# Mutating a minibinder against a Coriobacteriia ACT domain-containing protein

The target is an ACT domain-containing protein from Coriobacteriia.

Target sequence: MIDQITVFLENKRGRIASLCRTLGDANINMAALSVADTTEYGIVRIICSDTDAAIAALDAGGYRAVKTKVMAIAVPHHPGGAADLLEKLDDLDVDIEYFYCFSTTDDLAVLALKISDPASAAEASWAIEKAGFHVFDQDEIE

Starting binder sequence: SSSAARRLEALAPDYREMLRIAFANGVFAVLIEVENEDSPDGNPWYTFTAESLADFEAELRRLR

This is the structural model for those sequences.
């Protein structure tokens, strides 16, 4: 499991870019960024090398930021690679709230996945590794 | 025409600036999900990934 930062934006105009500037000014390297935009609010999801420093910078900037545990899993970078993983998670009766790709090479894509139940995520991580997928820890995301 | 298109266009300047900063920081791709009430298959999300500002602009053109 790795730390994701989740930021809730009730006033979206100008706040998404400003959030990124706040992190840049604090010298936080972002590895991944995802934005979900609804009528009522925005959600920004961030993976970075120093989560505690990033949260401190965001809090000082007036943002409501929390830590969210996600799985980071490498899959083959070809059609069907992500599907193989998702089918395995479904076989394990694991409920995936969302996922996104945040890194690729010629051979691999790294997915971040939010599992609805943290206990299910821990068990799934072990089973997924036994199935031959690489599950990242926080030190590897650095 | 769609609710996702209107939402995305309304915030496009903010998205452009966010993408410039993210790519300058080494983010390879940004996933963007926008609520889409008009989806013909019932999916409430219009979702795409931008690996560059050009990807974002191309997506805006597709929605128009």
């Amino acid at each position: 499991m790795i730390d994701q930062i989740t930021v809730f934006l009730e006033n979206k105009r100008g706040r998404i870019a400003s959030l990124c500037r706040t992190l840049g000014d604090a010298n936080i390297n972002m590895a991944a960024l995802s934005v979900a935009d609804t009528t009522e609010y925005g959600i920004v999801r961030i993976i970075c090398s120093d989560t505690d420093a990033a949260i401190a910078a965001l809090d000082a900037g007036g943002y409501r930021a929390v830590k969210t545990k996600v799985m980071a899993i490498a899959v083959p970078h070809h059609p069907g690679g992500a599907a193989d993983l998702l089918e395995k998670l479904d076989d394990l009766d694991v409920d995936i709230e969302y996922f996104y790709c945040f890194s690729t090479t010629d051979d691999l894509a790294v997915l971040a996945l939010k599992i609805s139940d943290p206990a299910s995520a821990a068990e799934a991580s072990w089973a997924i590794e036994k199935a031959g997928f690489h599950v990242f820890d926080q030190d590897e995301i650095e | 025409s769609s609710s996702a298109a209107r939402r995305l266009e309304a915030l496009a300047p903010d998205y452009r600036e966010m993408l410039r900063i993210a790519f300058a920081n080494g983010v390879f791709a940004v996933l963007i999900e926008v609520e889409n009430e008009d989806s013909p298959d019932g999916n409430p999300w219009y979702t795409f990934t931008a690996e560059s500002l050009a990807d974002f602009e191309a997506e805006l053109r597709r929605l128009r």

All structures and binding effects here are model predictions, and experiments might show something different.

## Phenylalanine in place of Arg7, lysine in place of Phe28, glutamine in place of Leu31

This variant is predicted to bind more tightly than the starting design and becomes the reference, the design on which further mutations are made and judged. Binder Phe7 gives up arginine's hydrogen bond to target Thr39 but lies against a longer stretch, Asp37 to Thr39. Binder Gln31 adds a hydrogen bond to the backbone of target Phe99, while Lys28 loses most of phenylalanine's packing against target Ser103 and Thr104. No single mutation can take the credit.

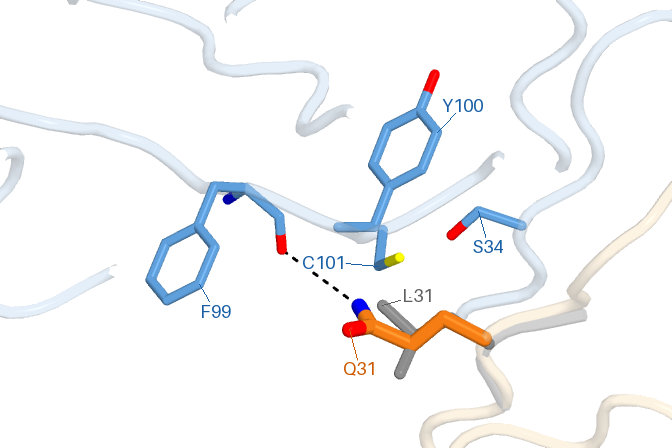
Glutamine (orange) in place of Leu31 (gray), with target Ser34, Phe99, Tyr100 and Cys101 in blue. Each close-up shows one of several predicted models, with close polar atoms joined by dashes; the discussion ignores those that don't recur across predictions.

## Valine in place of Glu17, asparagine in place of Glu33

Predicted affinity is far lower, and the pair is dropped. In the reference, binder Glu17 and Glu33 form salt bridges with target Arg21 and Arg45, respectively. Removing both charges may be responsible, but the variant cannot be placed reliably on the target.

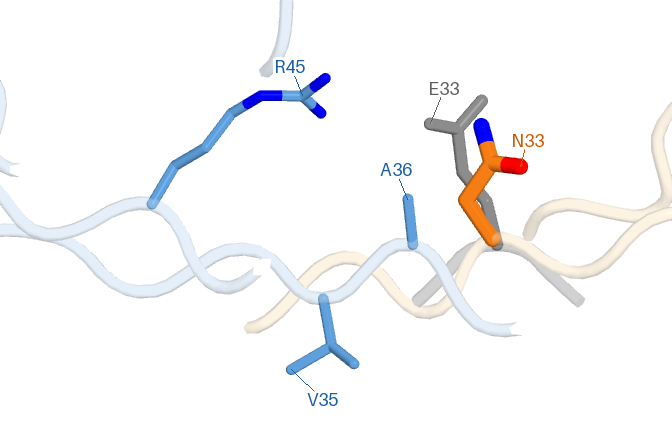
Asparagine in place of Glu33, overlaid on the reference pose near target Val35, Ala36 and Arg45.

## Arginine in place of Lys28, valine in place of Ile32, glutamine in place of Glu33

The variant ranks about level with the reference, which stays. Binder positions 28 and 32 only graze the target, before and after. Binder Gln33 loses the salt bridge to target Arg45 but keeps its backbone hydrogen bonds, suggesting that this charge is dispensable.

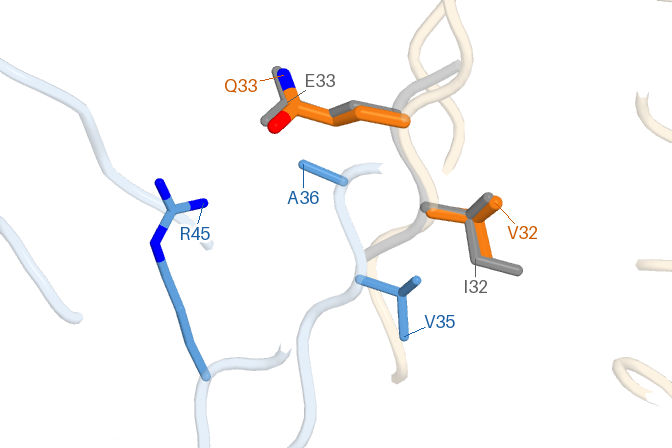
Glutamine in place of Glu33 and valine in place of Ile32, with target Val35, Ala36 and Arg45.

## Aspartate in place of Pro40

Predicted affinity hardly moves, so proline stays. Neither residue in this binder loop makes lasting contact with the target.

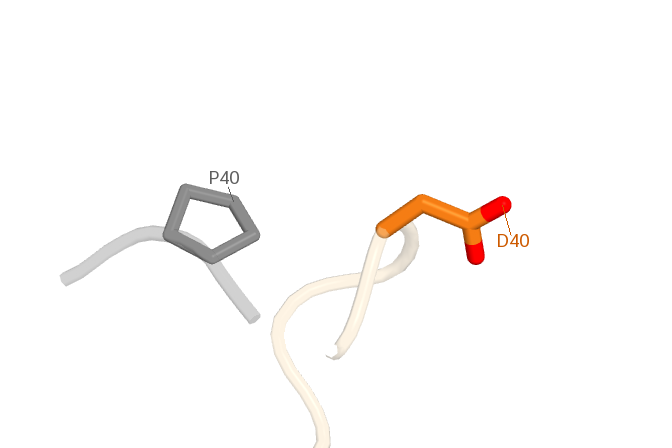
Aspartate in place of Pro40, with the old binder overlaid on the new pose and no target residue nearby.

## Lysine in place of Leu11

With lysine here, the binder ranks higher and becomes the reference. Leucine on the binder's helix only brushes target Asp37, whereas lysine forms a salt bridge with it. The gain probably comes from giving that carboxylate a positive partner.

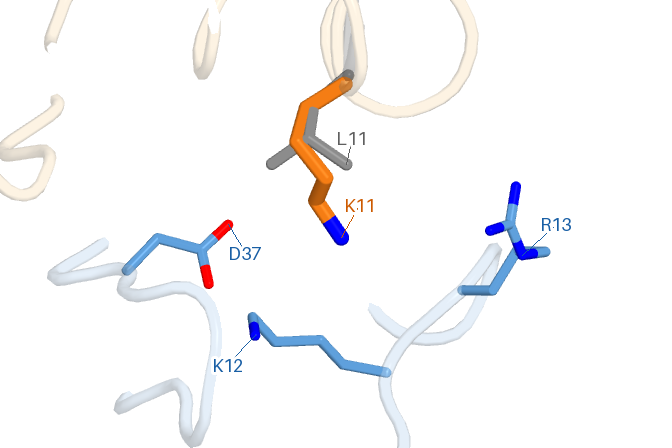
Lysine in place of Leu11, with target Lys12, Arg13 and Asp37.

## Asparagine in place of Ser52

The ranking is essentially unchanged, and serine is retained. This binder loop position has no stable contact with the target in either form.

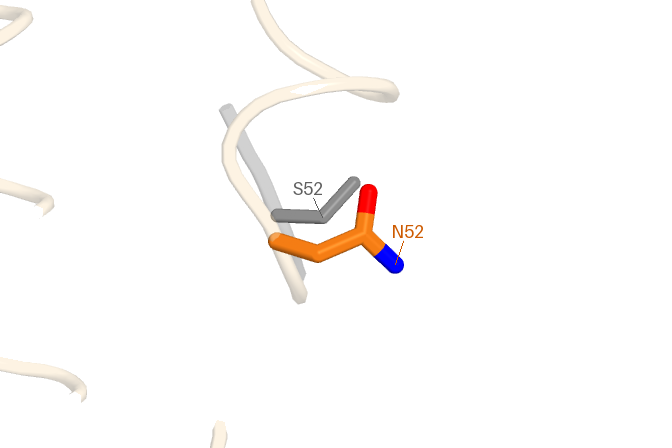
Asparagine in place of Ser52, with no target residue close enough to show.

## Serine in place of Asn25, arginine in place of Glu51

Predicted affinity is higher, and both mutations enter the reference. Binder Asn25 only skims the target, while the shorter serine hydrogen-bonds to the backbone of target Met30. Binder Arg51 just reaches target Thr104. The new hydrogen bond is the likelier explanation, although neither mutation is tested alone.

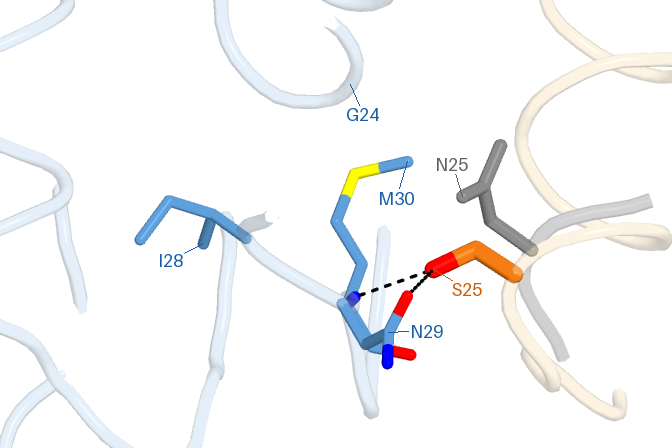
Serine in place of Asn25, with target Gly24, Ile28, Asn29 and Met30.

## Tryptophan in place of Ser25, isoleucine in place of Val27

This variant is predicted to bind far more weakly and is discarded. Tryptophan rests against target Gly24, Asn29 and Met30 but forfeits serine's hydrogen bond, and isoleucine adds contact with target Ala31. The extra bulk may fit this target loop poorly: more contact need not mean a better interface.

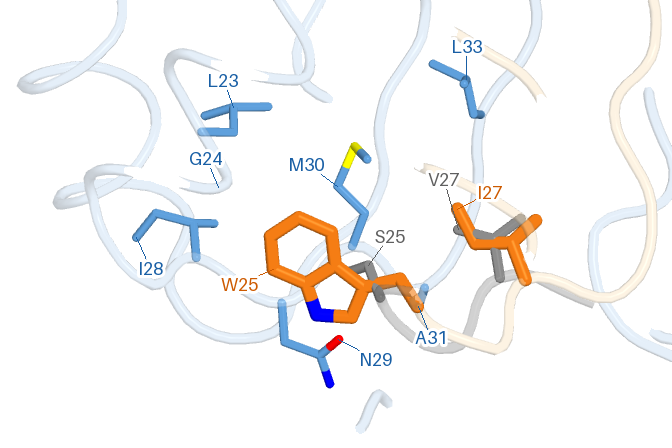
Tryptophan in place of Ser25 and isoleucine in place of Val27, with target Gly24, Asn29, Met30 and Ala31.

## Histidine in place of Phe7, valine in place of Met18, valine in place of Lys28

The combination ranks lower, so the reference stands. Binder Met18 reaches across a hydrophobic patch formed by target Ile16, Cys20, Leu33 and Val35, and the shorter valine misses the last two. Binder His7 loses packing against target Asp37 and Thr38. Either loss could outweigh the contact binder Val28 makes with target Ser103.

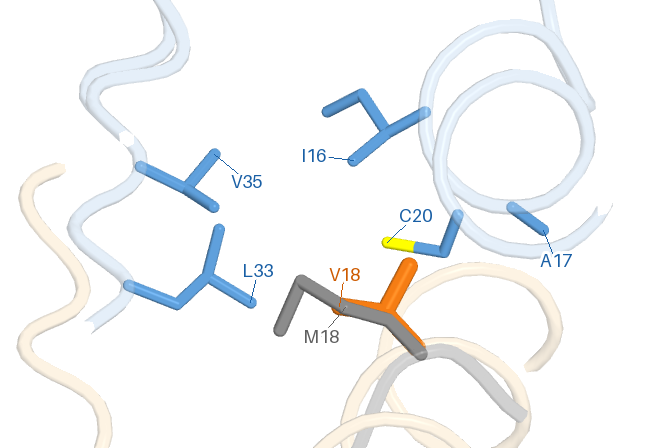
Valine in place of Met18, with target Ile16, Cys20, Leu33 and Val35.

## Arginine in place of Phe7, asparagine in place of Lys11, leucine in place of Gln31

Predicted affinity is lower, and none is kept. Target Asp37 loses both its salt bridge with binder Lys11 and its packing with binder Phe7. Binder Leu31 makes the same contacts that glutamine now makes, which points toward the other two mutations.

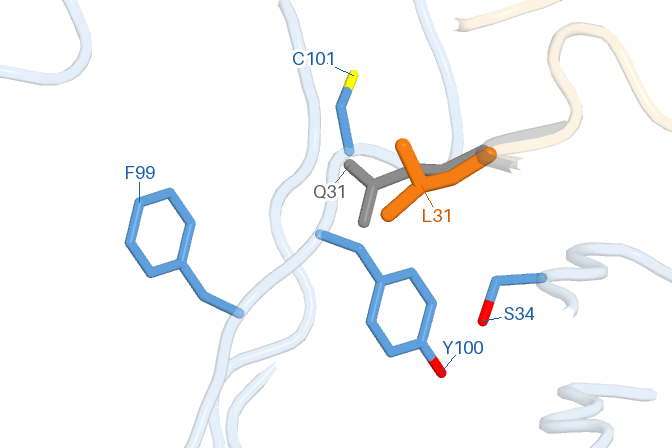
Leucine in place of Gln31, with target Ser34, Phe99 and Tyr100.

## Asparagine in place of Glu33

Alone, this mutation ranks about the same and is not adopted. Asparagine preserves the backbone pairing with target Val35 and Asp37. That casts suspicion on valine in place of Glu17 for the earlier steep drop, though the comparison is imperfect because the present reference already lacks the salt bridge to target Arg45.

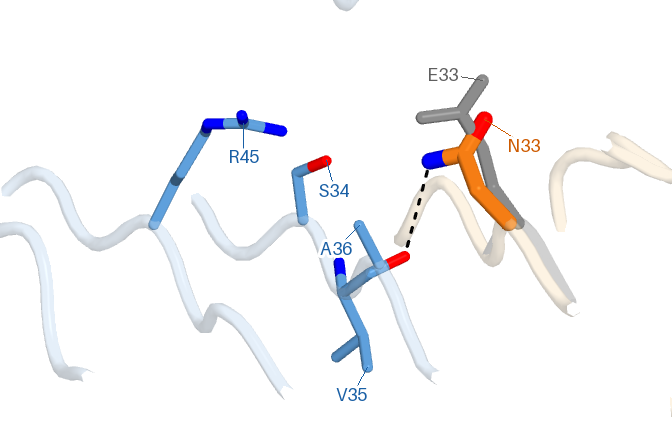
Asparagine in place of Glu33, with target Val35, Ala36 and Arg45.

## Glutamate in place of Gly26, aspartate in place of Glu33

The variant is predicted to bind about as tightly as the reference, which remains. Binder Glu26 gains hydrogen bonds to target Asn29 and Met30, and Asp33 maintains the binder's strand pairing. The contacts do not explain why the added bonds bring no benefit.

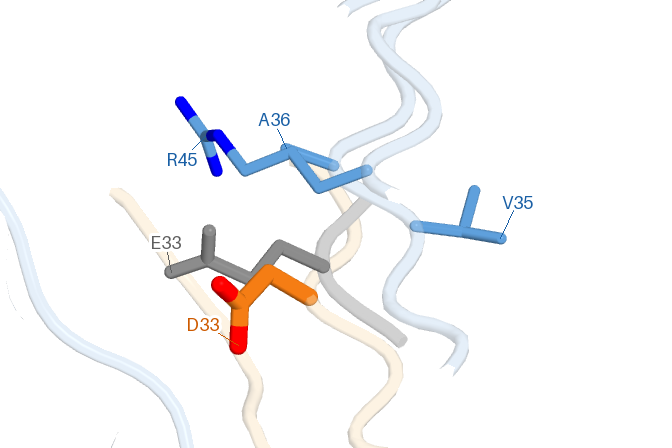
Aspartate in place of Glu33, with target Val35, Ala36 and Arg45.

## Methionine in place of Tyr15, leucine in place of Met18, tyrosine in place of Glu35

This set ranks far lower and is dropped. No dependable bound arrangement emerges, so only the old contacts offer clues. Binder Tyr15 hydrogen-bonds to target Asp37, binder Glu35 does so to target Thr39, and binder Met18 covers the hydrophobic patch. Disturbing them together may remove too much support.

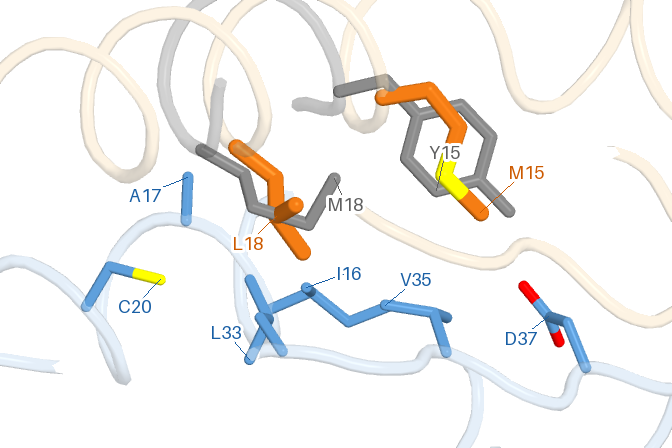
Leucine in place of Met18 and methionine in place of Tyr15, with target Ile16, Cys20, Val35 and Asp37.

## Methionine in place of Ala22, glutamine in place of Glu33

Predicted affinity is similar, and the reference is unchanged. Methionine settles against target Cys20, Met30 and Leu33, where alanine makes little contact, and glutamine keeps the strand pairing. However, binder Ser25 loses its hydrogen bond to target Met30, so gains and losses may cancel.

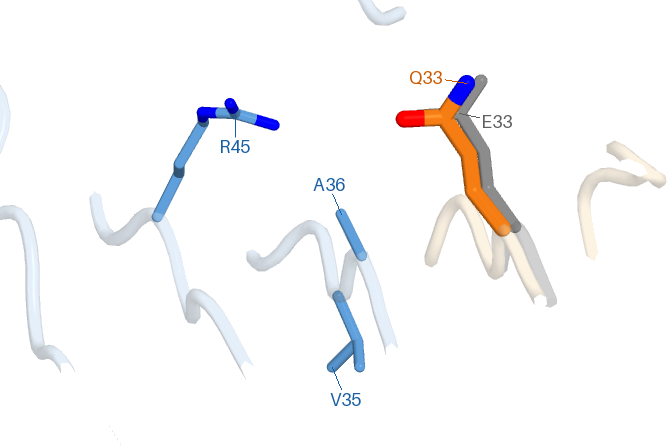
Glutamine in place of Glu33, with target Val35, Ala36 and Arg45.

## Serine in place of Asp14

Serine makes no clear difference to the ranking and is not carried forward. Binder Asp14 hydrogen-bonds to the backbone of target Ile16 and Ala17 at the start of a helix, a classic site for a carboxylate. Serine loses those bonds, and the contacts leave this tolerance unexplained.

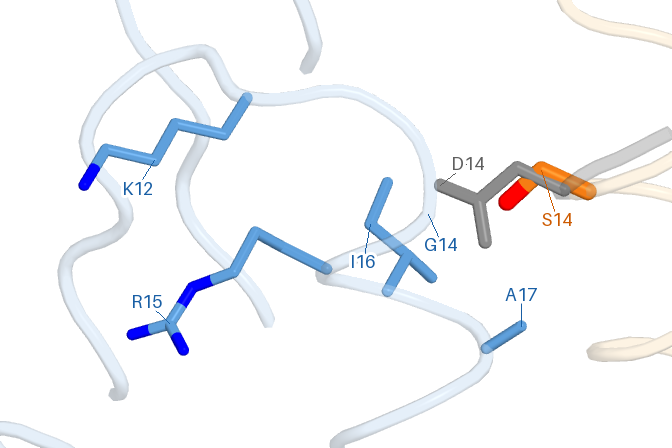
Serine in place of Asp14, with target Gly14, Ile16 and Ala17.

## Tryptophan in place of Tyr15, methionine in place of Val27, tyrosine in place of Glu35

The binder is predicted to bind far more weakly, and the reference stays. Its position on the target becomes uncertain. This is the second severe drop involving binder Tyr15 and Glu35, suggesting that one or both matter, though replacing Val27 beside target Met30 and Ala32 may contribute.

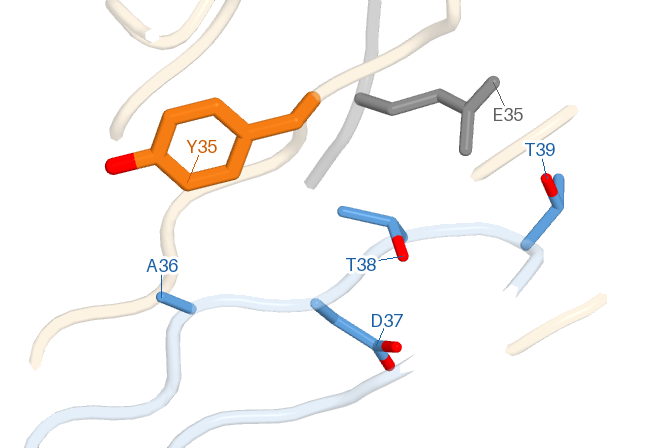
Tyrosine in place of Glu35, with target Asp37, Thr38 and Thr39.

## Leucine in place of Glu33

The variant ranks on a par with the reference, so glutamate stays. Leucine retains the backbone hydrogen bonds to target Val35 and Asp37 and the contact with Ala36. With acidic, amide and hydrophobic side chains all tolerated, this position appears to work mainly through its backbone.

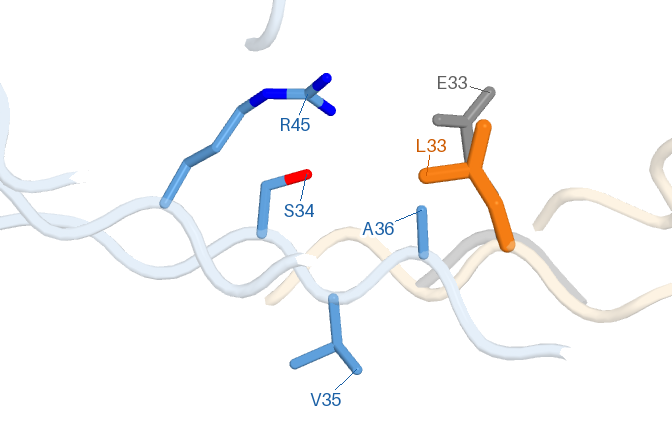
Leucine in place of Glu33, with target Val35, Ala36 and Arg45.

## Leucine in place of Met18

Predicted affinity is lower with leucine, and methionine is kept. Leucine still meets target Ile16, Cys20 and Leu33 but misses Val35, and binder Asp14 loses its hydrogen bonds to the target helix. Valine here also misses target Val35, so methionine's long, unbranched chain probably spans the patch better.

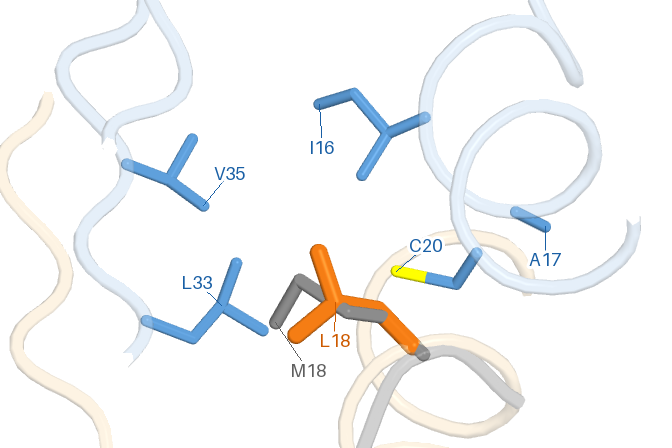
Leucine in place of Met18, with target Ile16, Cys20, Leu33 and Val35.

## Leucine in place of Ala22

This mutation ranks lower and is set aside. Leucine gains packing against target Cys20, Met30 and Leu33, but binder Met18 loses contact with target Leu33, as does binder Asp14 with target Ile16. Since methionine is tolerated here alongside Gln33, leucine's branched shape may be what unsettles the binder's helix.

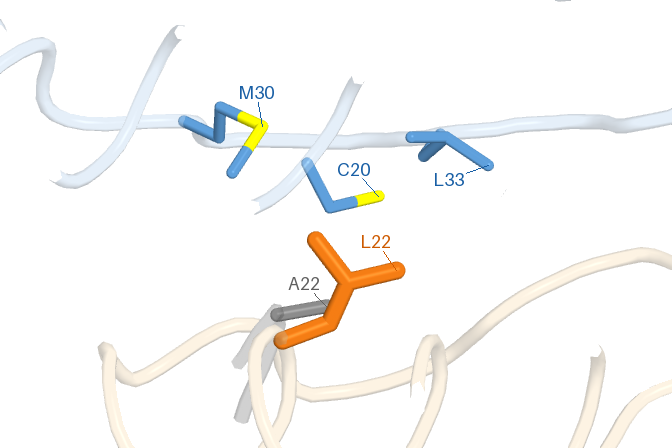
Leucine in place of Ala22, with target Cys20, Met30 and Leu33.

## The final design and what the predictions favor

The best design is the reference formed by adding Ser25 and Arg51 to the earlier Phe7, Lys11, Lys28 and Gln31. It is predicted to bind far more tightly than the start, with a confidently modelled interface.

Final binder sequence: SSSAARFLEAKAPDYREMLRIAFASGVKAVQIEVENEDSPDGNPWYTFTARSLADFEAELRRLR

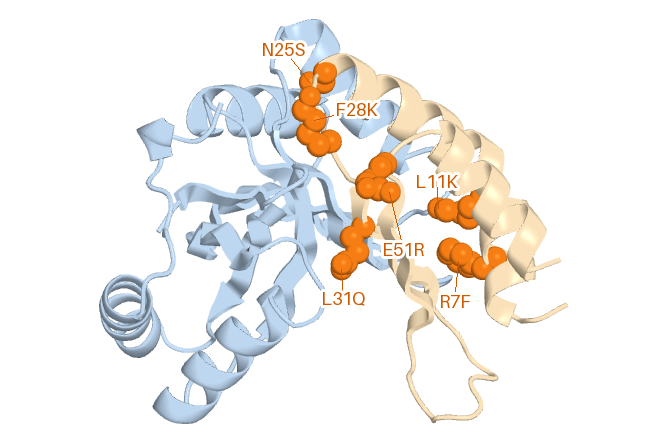
The final complex, with the target pale blue, the binder pale orange and the mutated side chains as orange spheres.

The predictions favor a binder that lays a helix over the target's hydrophobic patch and pairs a strand with target Val35 and Asp37. On that helix, flexible Met18 and positively charged Lys11 have the clearest support, each from a single mutation. Combined mutations suggest keeping the binder's aromatic Phe7 against target Asp37 to Thr39, its acidic Glu17 opposite target Arg21, and its small, polar Ser25 beside target Met30. They also favor the binder's hydrogen-bonding Tyr15 and Glu35.

Binder positions 31, 33 and 35 supply the backbone pairing, and position 33 accepts varied side chains. The mutations tried at binder loop positions 40 and 52 offer no gain. The predictions argue against valine or leucine at binder position 18, leucine at 22, added bulk at 25 and 27 together, and replacing Tyr15 and Glu35 at once.